The starting design is a nanobody that sits against a mostly helical surface of its target, a HigA-family addiction module antidote protein from Pseudomonadota, using all three CDR loops and part of its framework.

Target sequence: MLMRAVHPGAVLKDELDELGITPTEFARQIDVPPNRISQIIAGKRAVTGDTALRFGHWFGTDPQFWLNLQSAYEIRVATKKAGHEIARLPVRAGAA

Starting nanobody: QVQLQESGGGLVQAGGSLRLSCAASGSISSFDRTGWYRQAPGKEREFVAAIFSNGKLKYADSVKGRFTISRDNAKNTVYLQMNSLKPEDTAVYYCAVARFSVGITRYWGQGTQVTVSS

Predicted complex (target, then binder):
């Protein structure tokens, strides 16, 4: 089953709410501007390598988790936007 | 998938102590977060305490200094030692684990009632 286009910020928001910590306090604890966290939560800013490392350190989990969420989100959004157009393009010719 | 079973709840007077246990049907060391939550009547479920895979511990402010989370990986069991209990600690306590893979998958126990009388 394909996941919905869920931005990693939605996952972050759910986790912070579950743990009872505000986005502003979380930003302080990982030493980033609060605006970075609020934009990620709003789905307006991508999670990058630096951010994934800070999230991984704080949560005690593999930072790759956050980049995987970002990658999946980007593919789902791109598929929704241009999937039909791309599907009509030629595939690599010949037998592989 | 994984089954979680809480035990150790009951009735206790204010100022007393209880120790909750949560037995898992699989390896709890394979989860990224193992923790305790609680839900009082008419309230939303709230976070109590957690152990993360790097060993980091987190507690809700309302229980800091009174509750201690721990785990025994060999027994696949997580514990919540609750001291200096207050009537506002009355709730159903749930054990939960989370796996961070394609997303966050959460598994919950059935809950154990803790009632603190004044």
């Amino acid at each position: 089953m394909l996941m919905r286009a869920v931005h990693p910020g939605a996952v972050l928001k759910d986790e912070l709410d579950e743990l009872g910590i505000t986005p502003t306090e979380f930003a302080r604890q990982i030493d980033v501007p609060p605006n970075r966290i609020s934009q990620i939560i709003a789905g307006k800013r991508a999670v990058t390598g630096d951010t994934a490392l800070r999230f991984g350190h704080w949560f005690g989990t593999d930072p790759q988790f956050w980049l995987n969420l970002q990658s999946a989100y980007e593919i789902r959004v791109a598929t929704k936007k241009a999937g039909h157009e791309i599907a009509r393009l030629p595939v690599r010719a010949g037998a592989a | 998938q994984v089954q979680l079973q809480e035990s150790g709840g009951g009735l206790v007077q204010a100022g007393g102590s209880l120790r909750l246990s949560c037995a898992a049907s699989g390896s709890i060391s394979s989860f990224d977060r193992t923790g305790w939550y609680r839900q009082a009547p008419g309230k939303e479920r709230e976070f109590v305490a957690a152990i993360f895979s790097n060993g980091k511990l987190k507690y809700a402010d309302s229980v800091k200094g009174r509750f201690t989370i721990s785990r025994d990986n060999a027994k696949n069991t997580v514990y919540l030692q609750m001291n200096s209990l207050k009537p506002e600690d009355t709730a159903v306590y749930y054990c939960a684990v989370a796996r961070f893979s394609v997303g966050i998958t959460r598994y919950w126990g059935q809950g154990t009632q803790v009632t603190v009388s004044s």

All structures and outcomes here are predictions, with no affinity measurements behind them. Residues are numbered sequentially along each chain, not by an antibody scheme.

Binder R33 in CDR1 and R106 in CDR3 form salt bridges with target E15 and E18. In the framework, Y37 hydrogen-bonds to target E18 and F47 rests on target L19. CDR2 lies along target W58, F59 and G60, while CDR3 covers target M3, V11, T61 and F65. Each mutant makes replacements in the binder and is compared with the baseline, the best design so far.

## Mutant 1: F100L

Q: In CDR3, F100 lies against target T61 and F65. What does F100L do?

A: The modelled interface deteriorates, and the baseline stays. No reliable pose emerges, so the new contacts are unknown. Leucine may be too small to replace the broad aromatic face.

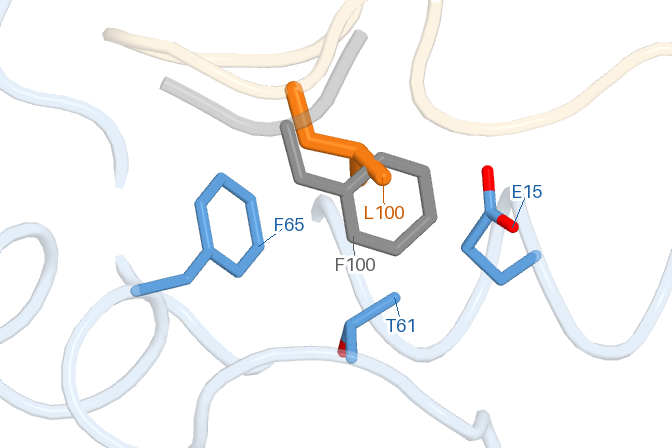
F100L near target E15, T61 and F65, with the old side chain gray, the new one orange and target residues blue. The close-ups each come from a single predicted structure, whose polar contacts are dashed; the text follows the consensus of the predictions, so the two can differ.

## Mutant 2: F52L+S53H

Q: In CDR2, F52 contacts target F59, and S53 hydrogen-bonds to the backbone of target G60. How does F52L+S53H fare?

A: It is predicted to be deleterious and is dropped. The binder cannot be placed with confidence. Losing a ring or crowding the target backbone with histidine could each be responsible.

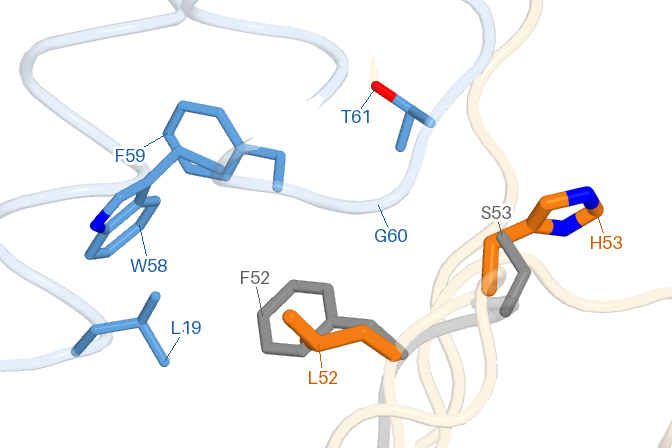
F52L+S53H with target L19, W58, F59, G60 and T61.

## Mutant 3: V102A+R106K

Q: In CDR3, V102 touches target M3, and R106 pairs with target E15 and E18. What follows from V102A+R106K?

A: The modelled interface improves, making this the new baseline. K106 keeps both salt bridges, while A102 only grazes target L69. Lysine evidently supplies the charge this acidic patch calls for, but the contacts do not reveal which replacement brings the gain.

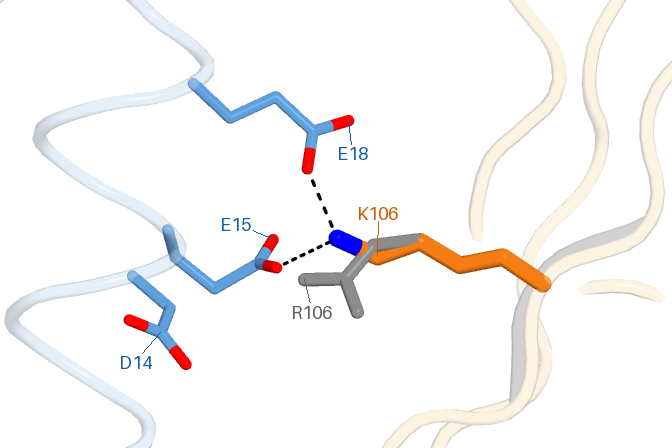
R106K beside target D14, E15 and E18.

## Mutant 4: R33L+A102Y

Q: Binder R33 forms salt bridges with target E15 and E18, and binder A102 brushes target L69. What is the effect of R33L+A102Y?

A: The pair is computed to be strongly unfavorable and is discarded. There is no dependable pose to inspect. Leucine cannot form salt bridges, which is a plausible cause, although a bulky tyrosine at 102 may also interfere.

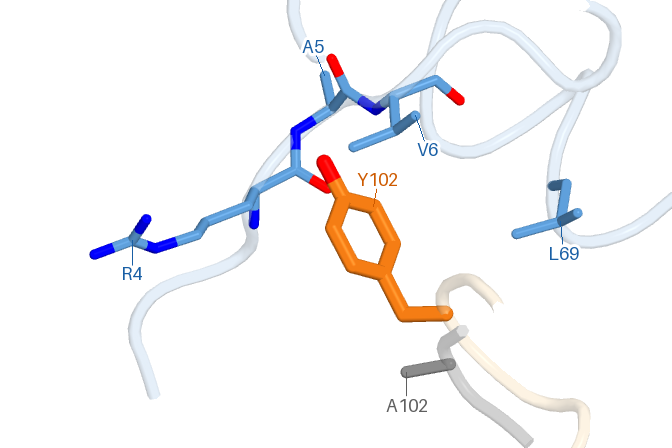
A102Y laid onto the earlier design's pose, near target R4, A5, V6 and L69.

## Mutant 5: N54G+A102G

Q: N54 in CDR2 rests on target G60, and A102 in CDR3 skims target L69. What happens when N54G+A102G removes both side chains?

A: The change is predicted to be neutral, so the baseline stands. G54 makes a backbone-to-backbone hydrogen bond with target G60, and G102 lightly touches target F65 and L69. A backbone bond needs no side chain, which may explain the tolerance at 54.

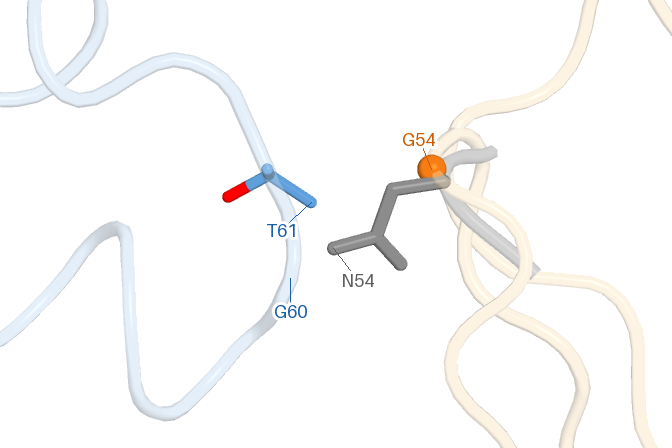
N54G next to target G60 and T61.

## Mutant 6: S101G+I104M

Q: In CDR3, S101 grazes target F65, while I104 nestles against target V11, E15 and F65. How does S101G+I104M compare?

A: The modelled interface deteriorates sharply, and the pair is set aside. No trustworthy pose results. Long, flexible methionine may fit the site less well than branched isoleucine, though this mutant alone cannot separate that from the glycine's effect.

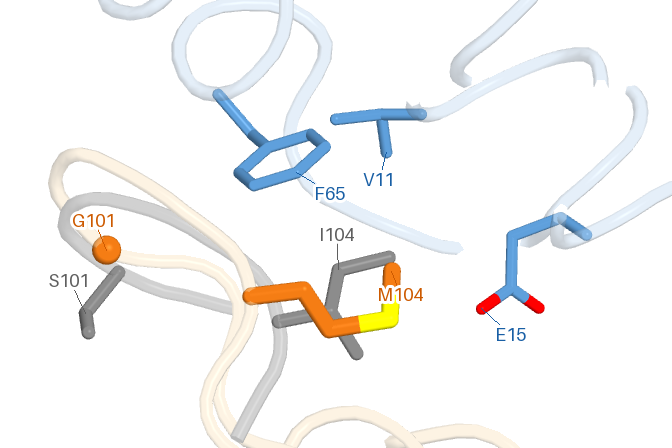
S101G+I104M with target V11, E15 and F65.

## Mutant 7: S101G+G103T

Q: Binder S101 has a faint contact with target F65, as binder G103 does with target F65 and L69. What does S101G+G103T bring?

A: It is predicted to be beneficial, and both replacements join the baseline. G101 and T103 only brush target F65, so direct contacts do not explain the gain; a change in loop shape might. Since S101G is tolerated here, I104M becomes the likelier cause of the previous loss.

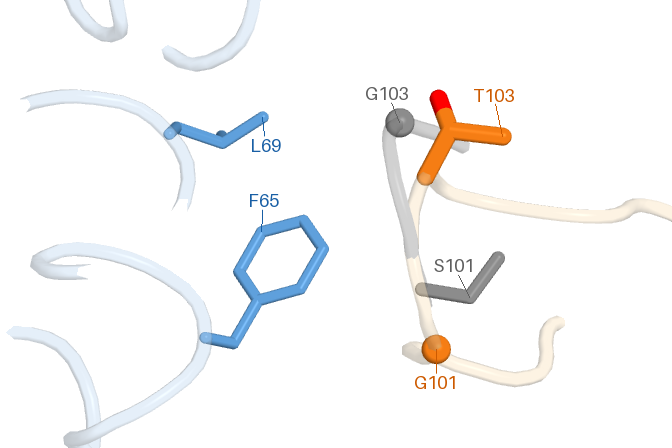
S101G+G103T near target F65 and L69.

## Mutant 8: K58L

Q: In the baseline, K58 of CDR2 only just reaches target L19 and I21. What comes of K58L?

A: This replacement is computed to be favorable and is carried forward. Binder L58 now sits snugly against both target residues. They are aliphatic, so leucine probably buries their surface better than a side chain with a charged tip.

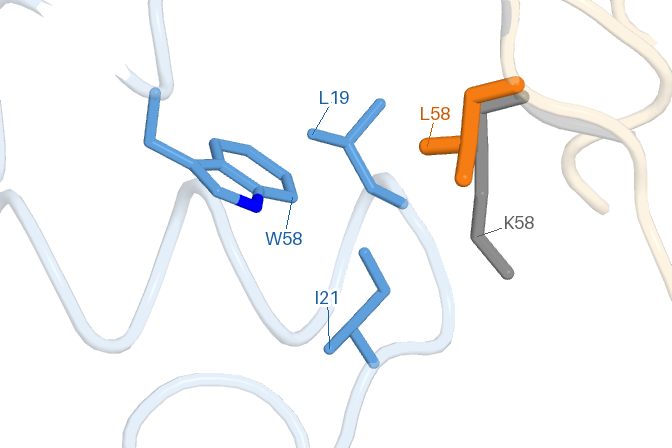
Binder K58L with target L19, I21 and W58.

## Mutant 9: G101L+I104P

Q: Binder G101 skims target F65, and binder I104 lies against target V11, E15 and F65. How does G101L+I104P turn out?

A: It is predicted to be highly deleterious and is not kept. P104 has no lasting contact with the target. L101 does settle on target F65, and binder F100 and K106 gain packing with target E15 and E18, respectively. These additions apparently cannot offset losing the isoleucine, and proline may also distort the loop.

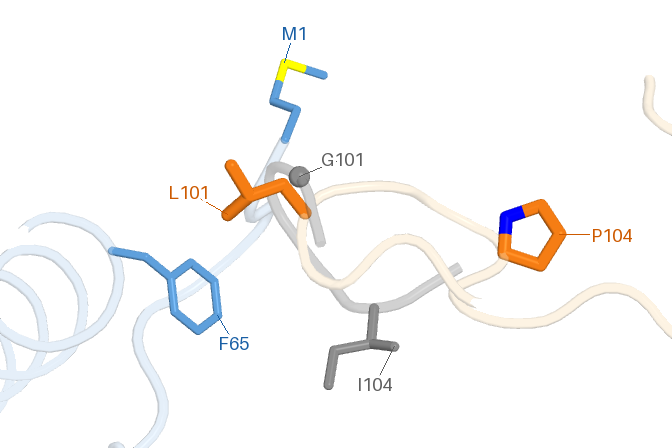
G101L+I104P near target M1 and F65, with the old binder laid onto the new pose.

## Mutant 10: K56T+I104F

Q: K56 in CDR2 leans on target W58 and hydrogen-bonds to its backbone, while binder I104 meets target V11, E15 and F65. What does K56T+I104F do?

A: The modelled interface deteriorates greatly, leaving the baseline in place. The pose is too uncertain to read. Threonine may be too short to reach the target backbone, phenylalanine may be too large for its site, or both.

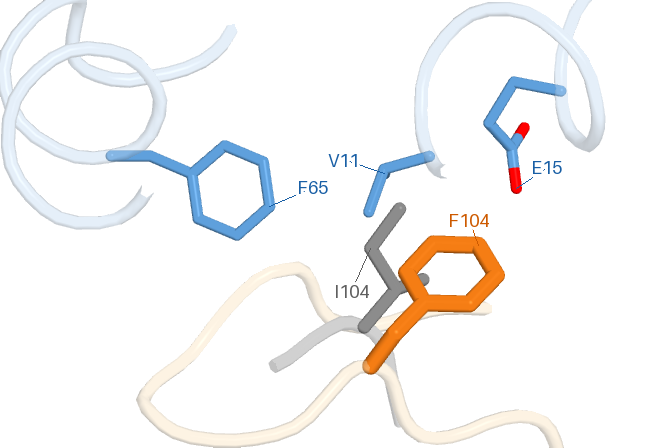
I104F with target V11, E15 and F65.

## Mutant 11: F52L+F100L

Q: Binder F52 now contacts target L19, W58 and F59, and binder F100 contacts target F59, T61 and F65. What results from F52L+F100L?

A: This mutant is computed to be very unfavorable and is rejected. L52 retains only target F59, and L100 only target T61 and F65. Binder K56 loses its hydrogen bond, and binder L58 trades target I21 for target W58. The rings seem to span a hydrophobic surface that leucines cover incompletely.

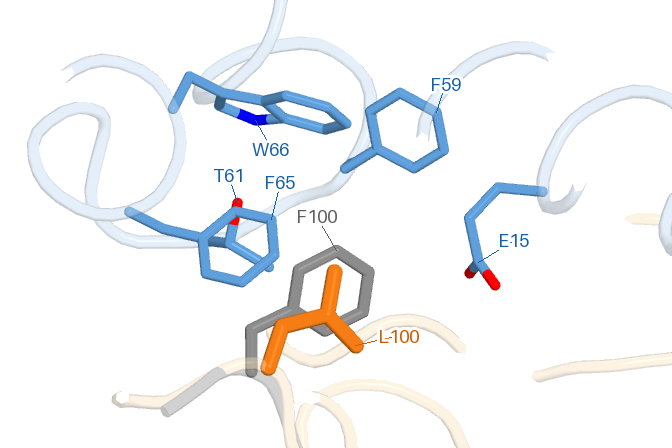
F100L among target E15, F59, T61, F65 and W66.

## Mutant 12: I104V

Q: Binder I104 touches target V11, E15 and F65. What if I104V shortens it by one carbon?

A: The modelled interface is about as good as before, and I104 stays. Valine keeps target E15 and F65 but loses V11. It shares isoleucine's branching next to the backbone, which may be what this site prefers.

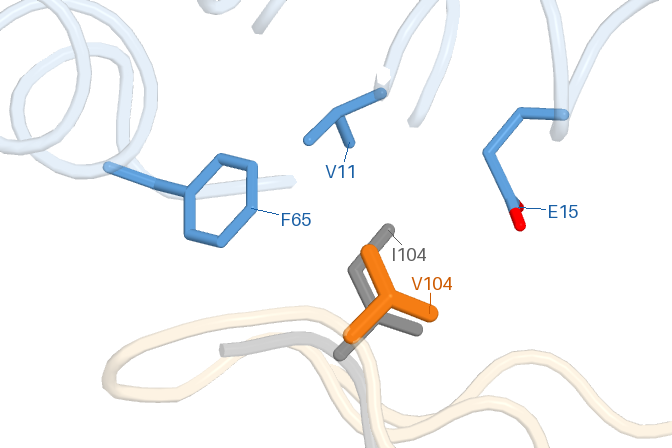
I104V beside target V11, E15 and F65.

## Mutant 13: G101S

Q: Binder G101 lightly touches target F65. What happens when G101S restores the original serine?

A: The reversal is predicted to be neutral, so G101 remains. Serine makes the same faint contact. This suggests that G103T supplied most of the gain in mutant 7.

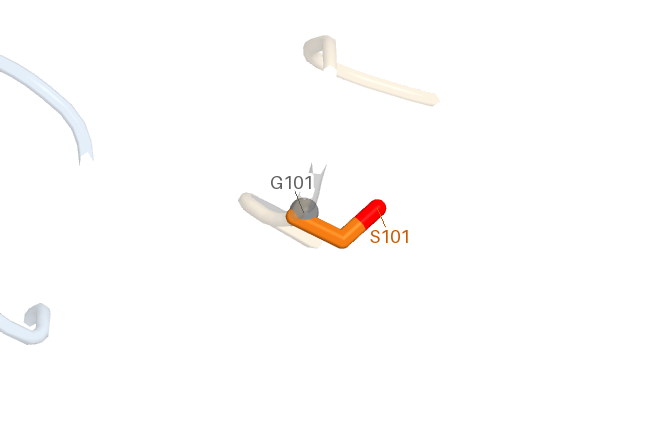
G101S, with no target residue close enough to be drawn.

## Mutant 14: D32E

Q: D32 in CDR1 has no persistent contact with the target. How does D32E fare?

A: It is computed to make little difference and is not adopted. The longer glutamate reaches target T61, but this contact is probably too peripheral to matter.

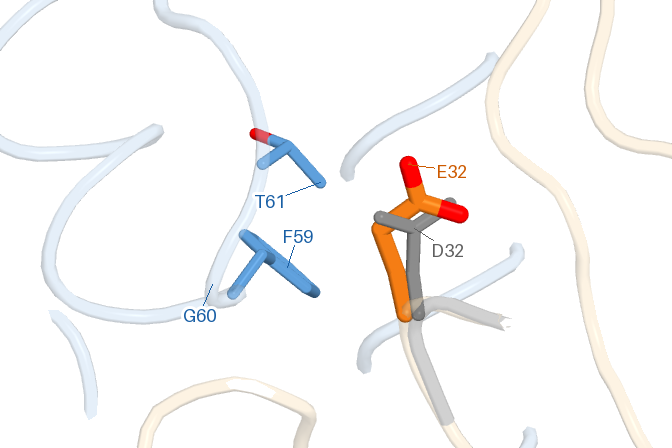
D32E near target F59, G60 and T61.

## Mutant 15: N54D

Q: Binder N54 rests on target G60 and now hydrogen-bonds to the backbone of target H57. What is the effect of N54D?

A: The modelled interface deteriorates, so N54 is retained. Aspartate makes no stable contact, and binder F52 and K56 both lose their hold on target W58. Glycine was tolerated in mutant 5, so the likely problem is a negative charge near backbone carbonyls, more than the missing amide.

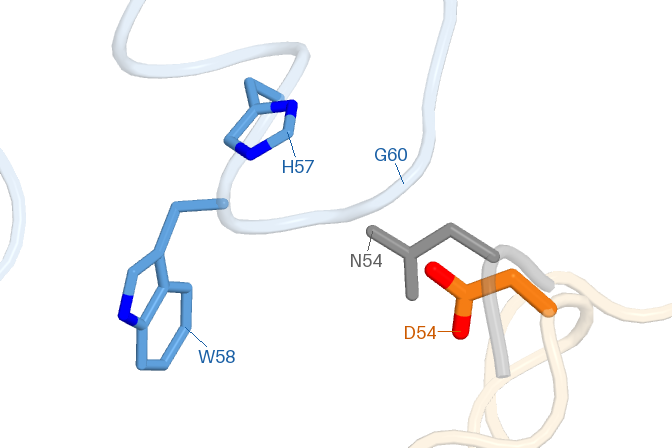
N54D with target H57, W58 and G60.

## Mutant 16: F100W+I104P

Q: Binder F100 covers target F59, T61 and F65, and binder I104 covers target V11, E15 and F65. What follows from F100W+I104P?

A: The combination is predicted to be severely deleterious and is dropped. W100 keeps the old contacts and adds packing and a hydrogen bond with target E15, but P104 disengages. Binder R33 and K106 gain some packing, yet K106 loses its salt bridge to target E15 and binder F52 loses target W58. Proline, shared with mutant 9, is the main suspect, though tryptophan is not tested alone.

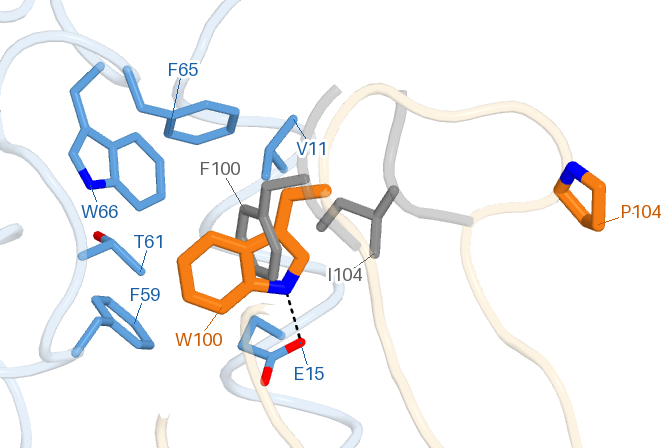
F100W+I104P near target V11, E15, F59, T61, F65 and W66, with the old binder laid onto the new pose.

## Mutant 17: F100Y

Q: The ring of binder F100 lies on target F59, T61 and F65. What does adding a hydroxyl through F100Y do?

A: The replacement is predicted to be neutral, and the baseline holds. Y100 preserves those contacts and hydrogen-bonds to target E15. That bond may only repay the cost of taking the hydroxyl out of water.

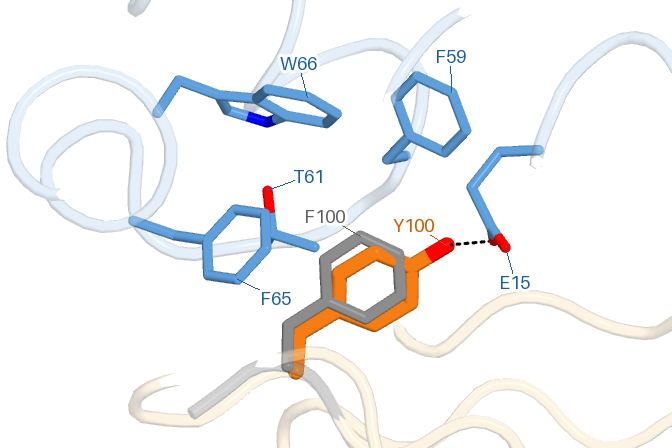
F100Y among target E15, F59, T61, F65 and W66.

## The resulting design

The best design overall is mutant 8, which carries K58L+S101G+V102A+G103T+R106K. Its interface is modelled with confidence and is computed to be far more favorable than the starting one.

Final sequence: QVQLQESGGGLVQAGGSLRLSCAASGSISSFDRTGWYRQAPGKEREFVAAIFSNGKLLYADSVKGRFTISRDNAKNTVYLQMNSLKPEDTAVYYCAVARFGATITKYWGQGTQVTVSS

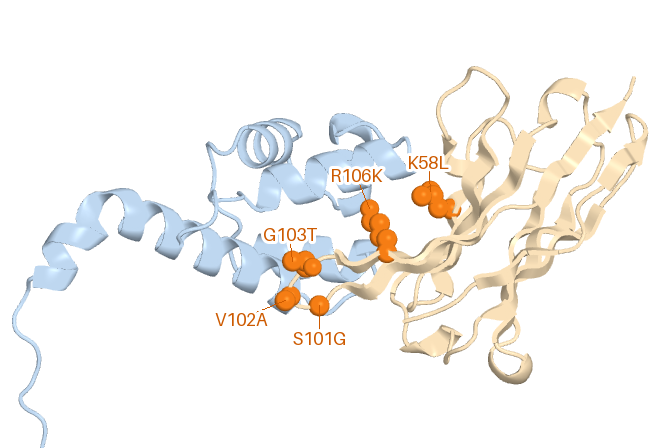
The whole final complex, with the target pale blue, the binder pale orange and side chains that differ from the start as orange spheres.

## What this target wants

The predictions favor a hydrophobic center bordered by positive charge. Aromatic rings at binder 52 and 100 cover the surface around target F59 and F65, with phenylalanine or tyrosine serving at 100. Leucine at binder 58 suits target L19 and I21, and isoleucine or valine suits binder 104. Binder R33 and K106 pair with target E15 and E18, supported by framework Y37 and F47, which were never varied. Binder S53, N54 and K56 hydrogen-bond to the target backbone, and threonine at 103 appears to help indirectly.

The predictions disfavor aspartate at binder 54 and leucine at 100. On the weaker evidence of paired replacements, they also argue against removing the charge at 33 or the ring at 52, and against proline, methionine or phenylalanine at 104. Modest changes at 32, 101 and 102 appear tolerated, and an added contact does not by itself improve predicted binding.